The target is a ferritin/DPS protein domain-containing protein from Rhizobium.

Target sequence: MAEDWRVFERLAQVFRKIAVSSDPIADGITTERFSRHLDRMENTMWSIEQATKMGYYYVTQPCEHPNDAGSRLVYEHGMEQLRYLRNFMEALAAQIEVLATYLTSPDARDEAKLVADELYGLIDRRHGRIYRVGQGFCSITAPDMERLKLEMVQNAGFEGNARKALSAVINKYNR

Starting minibinder sequence: MLDYSEVFKKLRKLLKSAKDPEKAFEKLEKIYDDVLEELEEMMKDKKIPGKAKVLIHFFYSFIKLVKKLTKVIYESVEKER

The predicted pose of the binder on its target:
Amino acid sequence: MAEDWRVFERLAQVFRKIAVSSDPIADGITTERFSRHLDRMENTMWSIEQATKMGYYYVTQPCEHPNDAGSRLVYEHGMEQLRYLRNFMEALAAQIEVLATYLTSPDARDEAKLVADELYGLIDRRHGRIYRVGQGFCSITAPDMERLKLEMVQNAGFEGNARKALSAVINKYNR
Amino acid sequence: MLDYSEVFKKLRKLLKSAKDPEKAFEKLEKIYDDVLEELEEMMKDKKIPGKAKVLIHFFYSFIKLVKKLTKVIYESVEKER
């Protein structure tokens, strides 16, 4: 689980290389257009981080009775957040593909494309796993809940680190 | 992070101790509906930055959860009366 989310470490490396480049933007791409795209990406990445935190939080709340309507509503709310997570990750992969076209370095373009492909592959392989917790309302064991909480912390960490690296690029190009 | 468990505890206490639980529930429903309507307007407002719209989206979703929980609590309180 955490190993799959290491794609965000590779994404962070892409952003760090852009941050130290003296002229990363391809001919024909304005600084304004580049900066606007980075802002959209940061919004998507921030949404991913929030959806991860909220989804795992709500699906891991205690459930002592399967007939408790309140507990079911809380669990279903968490599952909705995890479904949003999948959609945001798809959006991010597409946004990284566009970012690659804005980069002048062929190596930088190739690295961005590889990260996007890895995200698409992760989404494909993990489609059921991202929200299989949702098929187990009031059936999640205490060890599984503890594992899910640790997974959330690790995944949010990878996501946050990548967004921080993007923020550094954004700050460089906001005049 | 928005803490639904504190909201749930406070709502249960409020409705269980109310002299007129039905009137209290109706007031809460109006408040939720008014807030949801305002948040819907904000999500459509092109002047609001994208980062703020993300927060509004998650807050909107949270208020919808609170509204559903309030109804469950109210029905439970009325069933015990």

Every structure and outcome described here is a model's prediction, and none comes from an experiment.

The first step is Phe58Ile + Leu65Phe + Lys68Leu, all on the binder's third helix. Phe58 lies against the target's Gln50, Ala51, Met54 and Gln81, Leu65 against its Tyr58, Leu73 and His77, and Lys68 against its Leu73. With this trio, the binder ends up with far worse predicted binding than the starting design, which remains the baseline. The model can no longer place it reliably on the target. Reshaping so much of one helical face probably spoils the fit, though no single mutation can be blamed.

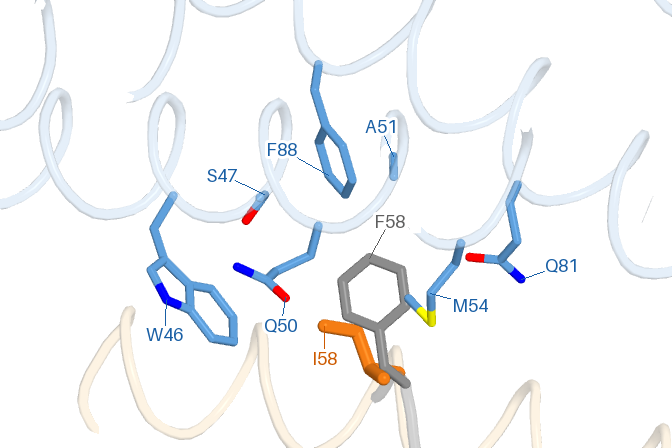
Phe58Ile, with the old side chain in gray, the new one in orange, and target residues including Gln50, Ala51, Met54 and Gln81 in blue. Each close-up shows one of several predicted models, with close polar atoms joined by dashes; some don't hold up in repeat predictions, and the text doesn't count them.

Next comes Val54Arg, a turn before Phe58, where the valine rests on the target's Trp46 and Ser47. Introducing it is predicted to lower binding sharply, and no dependable arrangement of the complex emerges. A long, charged side chain may be hard to settle here with the neighbouring binder residues as they stand, but there are no contacts to show why.

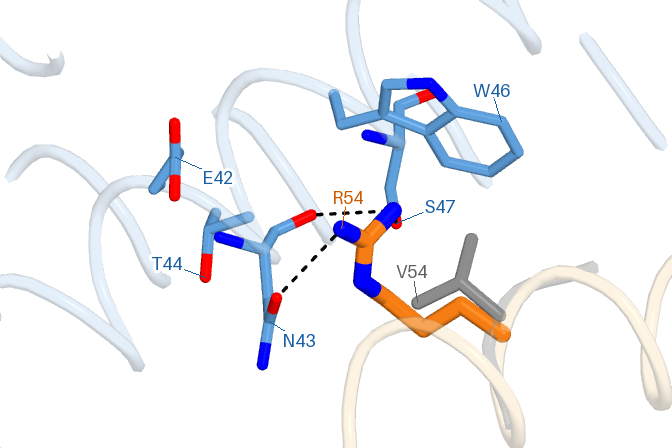
Val54Arg beside target residues Glu42, Asn43, Thr44, Trp46 and Ser47.

Leu65Val changes only the leucine that meets the target's Tyr58, Leu73 and His77. The model flags it as probably much looser than the baseline and finds no convincing way to dock it. Valine is still hydrophobic, but it is shorter and branches next to the backbone, which helices tolerate less well. The site seems to depend on leucine's reach and shape.

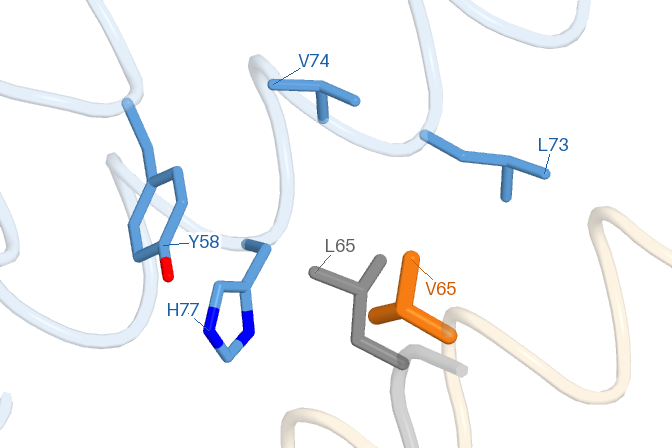
Leu65Val with target residues Tyr58, Leu73, Val74 and His77.

Ser61Lys replaces a small residue on the third helix that only grazes the target's His77 and Gln81. Here the binder ends up binding far worse in the prediction, with its position on the target unresolved. A lightly engaged residue need not have spare room around it. This serine lies between the binder's Phe58 and Leu65 on the contact face, where lysine may be too large to fit.

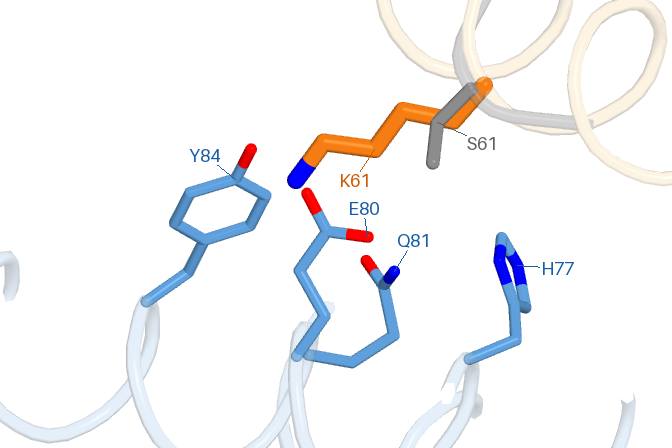
Ser61Lys, laid onto the earlier design's pose, near target residues His77, Glu80, Gln81 and Tyr84.

Leu65Asn returns to the leucine seated against the target's Tyr58, Leu73 and His77. Introducing asparagine is expected to cut binding severely, and the complex cannot be modelled with confidence. A short polar amide presumably cannot reproduce leucine's nonpolar packing. The starting design is still the baseline.

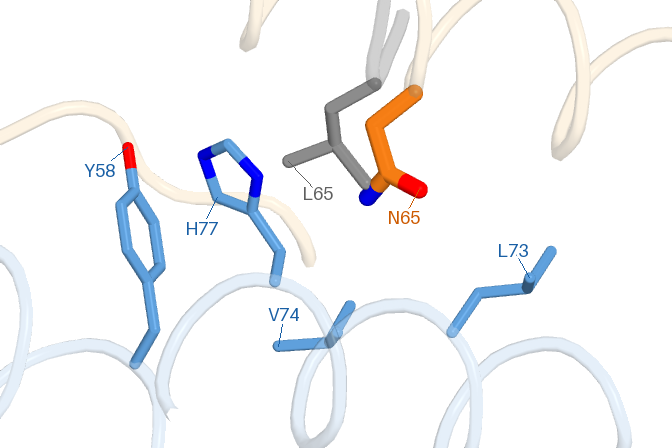
Leu65Asn among target residues Tyr58, Leu73, Val74 and His77.

Tyr4Pro moves to the beginning of the binder's first helix, where the tyrosine touches the target's Tyr58, Gln61 and Val74. This one is predicted to be tighter than the baseline, and it is carried forward. Proline keeps those partners and adds the target's Tyr57. Although it disrupts the middle of a helix, proline is comfortable in the first turn, and a compact nonpolar side chain may let this end of the binder sit more snugly than tyrosine does.

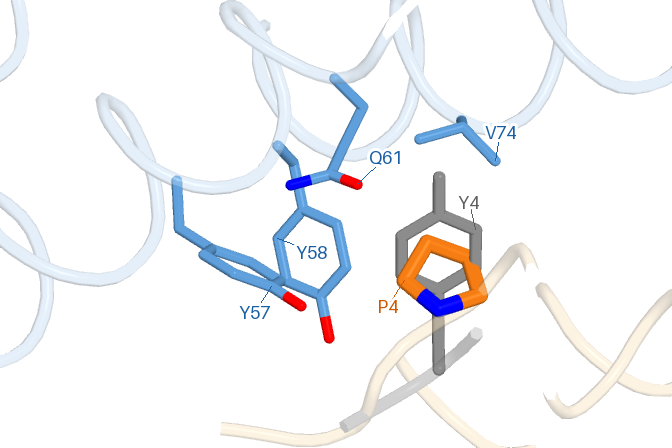
Tyr4Pro with target residues Tyr57, Tyr58, Gln61 and Val74.

On that background comes Leu2Ile + Phe58Ile + Leu65Gln. Leu2, in the binder's N-terminal loop, brushes the target's Tyr57 and Tyr58. Phe58 covers the target's Gln50, Ala51, Met54 and Gln81, while Leu65 now meets its Leu73 and His77. The binder ends up with much weaker computed binding and no trustworthy placement. Losing Leu65 is already costly by itself and could be explanation enough, but this step cannot separate the mutations.

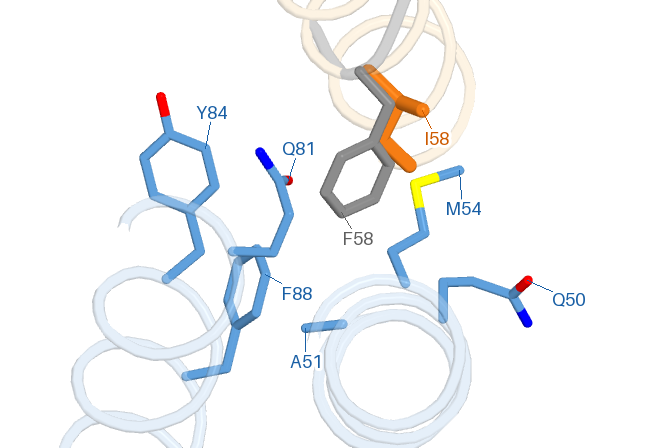
Phe58Ile, laid onto the earlier design's pose, with target residues including Gln50, Ala51, Met54 and Gln81.

Lys51Arg alters a lysine early in the third helix that forms a salt bridge with the target's Glu42 and leans on its Trp46. Introducing arginine is predicted to lower binding, so the baseline keeps lysine. Arginine makes the same salt bridge and the same tryptophan contact, but the binder shifts on the target. The contacts alone do not explain the loss, although the shift suggests that the broader guanidinium group needs some accommodation.

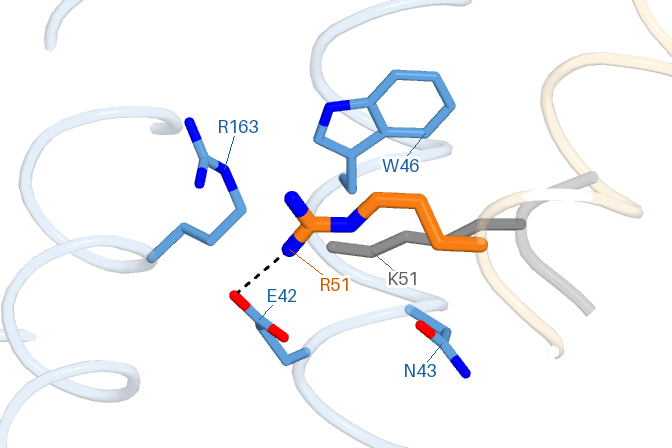
Lys51Arg with target residues Glu42, Asn43, Trp46 and Arg163.

Ser5Lys changes a serine on the first helix that has no consistent partner on the target. Its predicted binding is probably indistinguishable from the baseline's, and it is not kept. The lysine does reach the target's Pro62 and forms a salt bridge with its Glu64. An ion pair at the rim of an interface often barely repays the cost of shedding water and ordering a flexible side chain, which may be the case here.

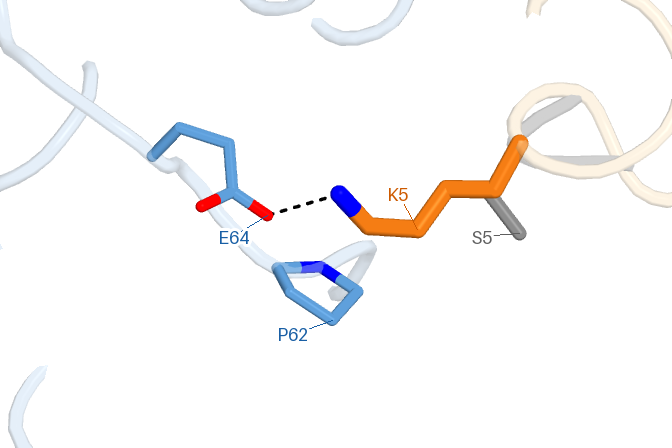
Ser5Lys beside target residues Pro62 and Glu64.

Phe62Asp replaces a ring on the third helix that makes only glancing contact with the target's Tyr58 and His77. With aspartate, the binder ends up binding far better in the model, and this becomes the baseline. Asp62 hydrogen-bonds to both of those residues and also rests against the tyrosine. Nearby, the binder's Leu65 regains the target's Tyr58, and its Leu69 picks up the target's Val74. The likely reading is that a short carboxylate satisfies the polar groups of tyrosine and histidine, while removing the ring lets the neighbouring leucines settle in.

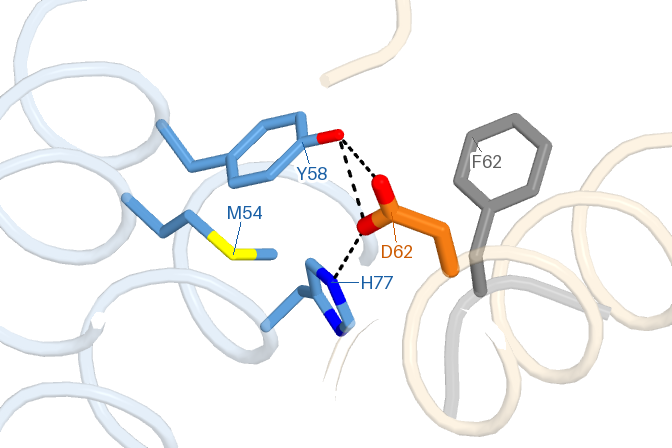
Phe62Asp with target residues Met54, Tyr58 and His77.

Lys51Arg + Val54Arg + His57Phe changes successive turns of the third helix. Lys51 pairs with the target's Glu42, Val54 sits on its Trp46 and Ser47, and His57 lies against its Tyr84. Introducing the set is predicted to raise binding, and all three mutations enter the baseline.

Arg51 keeps the salt bridge, hydrogen-bonds to the target's Asn43 and lies against its Trp46. Arg54 runs along those same Asn43 and Trp46 residues and hydrogen-bonds to the target's Thr44 and Ser47. Phe57 spans the target's Tyr84 and Phe88, and the binder's unchanged Phe58 gains contact with the target's Trp46 and Ser47. Each arginine on its own is unfavourable in an earlier baseline, so context evidently matters. Phe57, the recently acquired Asp62 or the pairing of the arginines could supply that context, and none can be singled out.

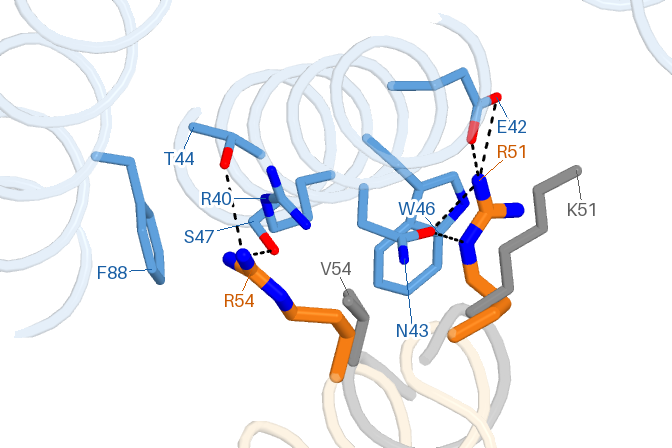
Val54Arg and Lys51Arg with target residues including Glu42, Asn43, Thr44, Trp46 and Ser47.

The next step is Arg51Lys + Leu55Asn + Leu65Ala, again on the third helix. Arg51 engages the target's Glu42, Asn43 and Trp46, Leu55 shares that tryptophan, and Leu65 meets the target's Tyr58, Leu73 and His77. The prediction marks the combination as probably far looser than the baseline, with no clear binding geometry. Stripping leucines from separate parts of the contact face is a plausible cause, though the return to lysine may contribute too.

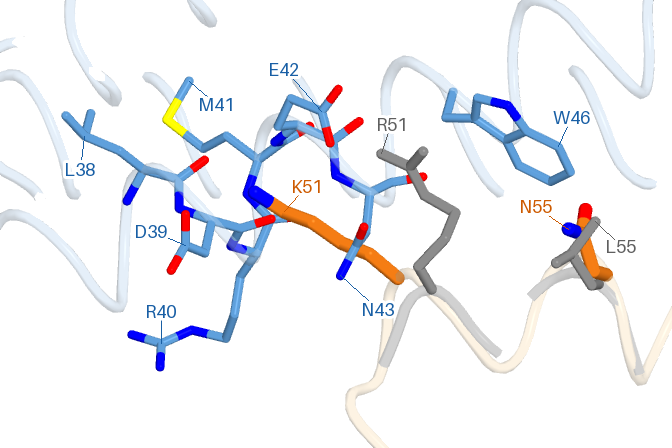
Arg51Lys and Leu55Asn, laid onto the earlier design's pose, near target residues including Glu42, Asn43 and Trp46.

Pro4Gly changes the first-helix proline that nestles against the target's Tyr58, Gln61 and Val74. The binder ends up with far poorer predicted binding. Glycine only skims the target's Met54 and Tyr57, and the binder's Met1 leaves the target's Tyr58. Even the distant Arg54 loses its hold on the target's Asn43 and Thr44. With no side chain and a freer backbone, glycine probably unseats this end enough to disturb the rest of the interface.

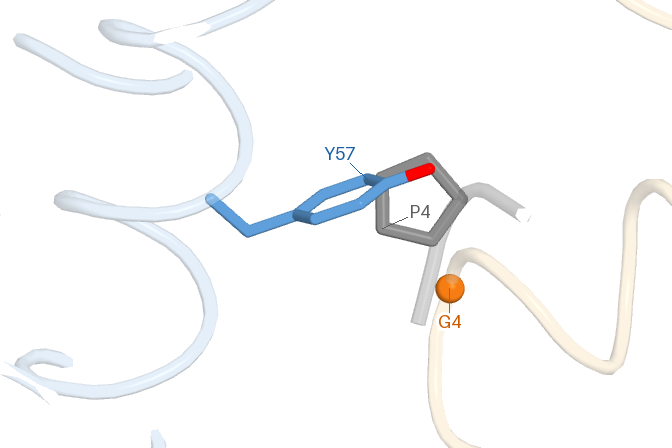
Pro4Gly, with the old binder laid onto the new pose, beside target residue Tyr57.

Pro4Ile puts a branched side chain at the same site, where proline meets the target's Tyr58, Gln61 and Val74. Introducing it is expected to leave binding essentially intact, and proline stays in the baseline. Isoleucine holds on to the target's Tyr58 and Val74, although the binder's Met1 loses that tyrosine and its Phe57 loses the target's Phe88. This suggests that modest nonpolar bulk matters more here than proline's special backbone.

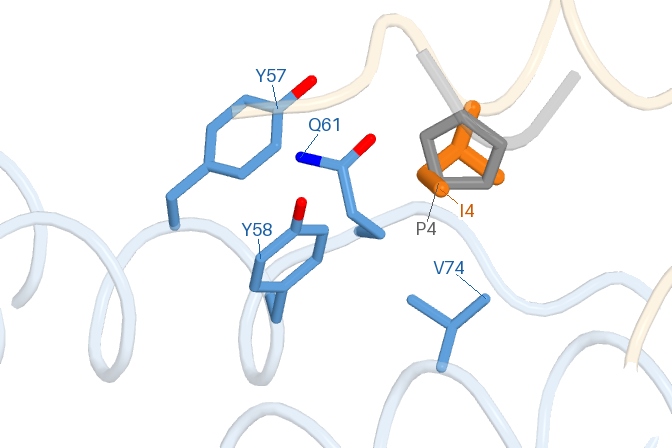
Pro4Ile with target residues Tyr57, Tyr58, Gln61 and Val74.

Leu55Ile swaps in an isomer where the third helix touches the target's Trp46. The model rates it as probably no different from the baseline, so leucine is retained. Isoleucine rests on the same tryptophan, whose broad ring apparently accepts either branching pattern.

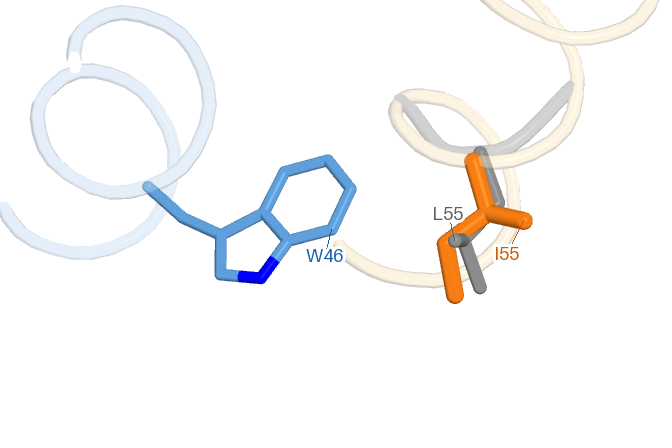
Leu55Ile against target residue Trp46.

Leu2Met + Phe58Asn + Leu65Tyr involves both the N-terminal loop and the third helix. By now Leu2 makes backbone hydrogen bonds to the target's Tyr57 and Tyr58 and lies against the latter. Phe58 is surrounded by the target's Trp46, Ser47, Gln50, Ala51, Met54 and Phe88, and Leu65 by its Tyr58, Leu73 and His77. With these mutations the binder ends up binding much worse in the model, which settles on no credible complex. Asparagine probably underfills one site and tyrosine may crowd the other, but their shares of the loss are unknown.

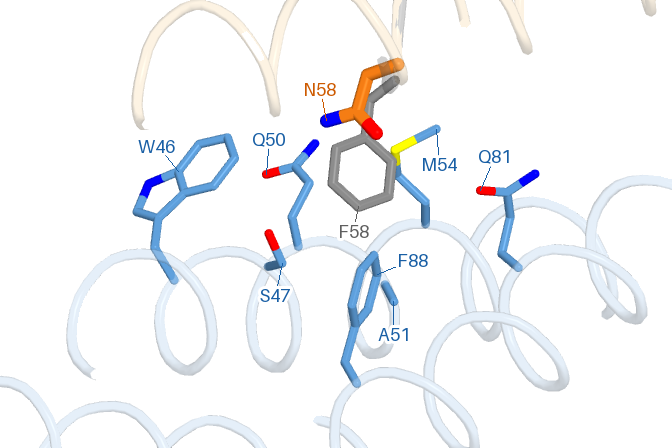
Phe58Asn, laid onto the earlier design's pose, with target residues including Trp46, Gln50, Met54 and Phe88.

Phe58Tyr adds just a hydroxyl to the ring enclosed by the target's Trp46, Ser47, Gln50, Ala51, Met54 and Phe88. Introducing it is predicted to lower binding greatly. Of those partners, the new tyrosine keeps only Met54. The hydrogen bonds from the binder's Arg51 and Arg54 to the target's Asn43 and Thr44 also go, as does the contact of Met1 with the target's Tyr58. The site seems to offer the hydroxyl too little room or no suitable partner, so that the helix sits differently.

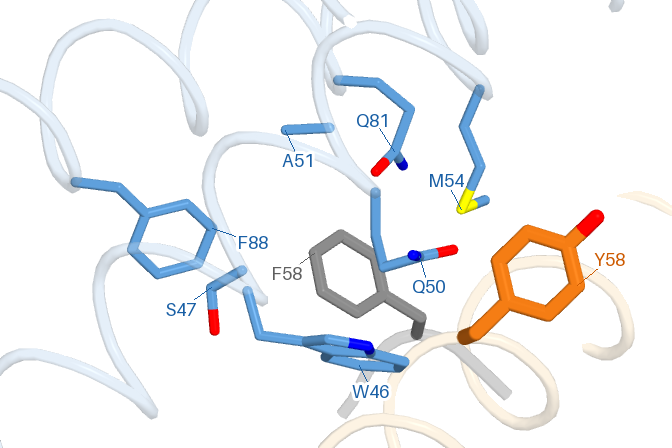
The binder's Phe58Tyr with target residues including Trp46, Ser47, Gln50, Ala51, Met54 and Phe88.

Asp62Tyr replaces the aspartate that hydrogen-bonds to the target's Tyr58 and His77. It comes out of the prediction as probably much looser than the baseline and is not kept. Tyrosine scarcely engages either residue, much like the original phenylalanine, and the binder's Leu2 loses its backbone hydrogen bonds and its packing against the target's Tyr58. A hydroxyl at the end of a large ring apparently cannot stand in for a carboxylate held close to the helix.

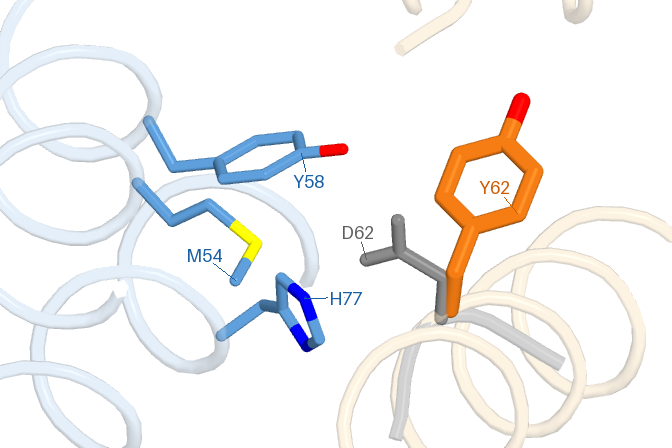
Asp62Tyr with target residues Met54, Tyr58 and His77.

The best design overall carries Tyr4Pro + Lys51Arg + Val54Arg + His57Phe + Phe62Asp. It is predicted to bind far better than the starting design, and its interface is modelled with confidence.

Final sequence: MLDPSEVFKKLRKLLKSAKDPEKAFEKLEKIYDDVLEELEEMMKDKKIPGRAKRLIFFFYSDIKLVKKLTKVIYESVEKER

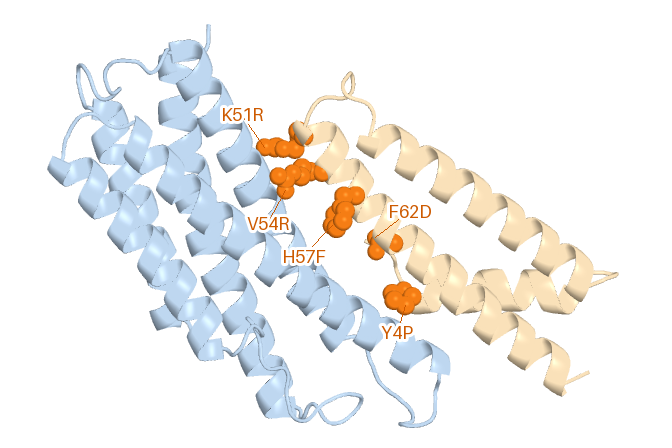
The whole final complex, with the target in pale blue, the binder in pale orange and the side chains that differ from the start as orange spheres.

For this target, the predictions favor an interface carried by the binder's third helix and centred on Phe58, Asp62 and Leu65. Position 58 wants a plain aromatic ring in the site around the target's Ala51 and Met54. Position 62 wants a short hydrogen-bond acceptor for the target's Tyr58 and His77, and aspartate there gives the largest predicted gain. Position 65 wants leucine, with the binder's Lys68, Leu69 and Val72 continuing the packing around the target's Leu73.

Earlier in that helix, Arg51, Arg54 and Phe57 are favored as a set alongside Asp62, with the arginines engaging the target from Glu42 to Ser47 and the ring meeting its Tyr84 and Phe88. Leucine or isoleucine serves at binder position 55. Proline or isoleucine suits position 4, next to the contacts that Met1 and Leu2 make with the target's tyrosines. The predictions argue against glycine at binder position 4, tyrosine at 58, lysine in place of the small Ser61 that hydrogen-bonds to the target's Gln81, aromatic rings at 62, and shorter or polar side chains at 65. They also caution against adding either arginine without its supporting context.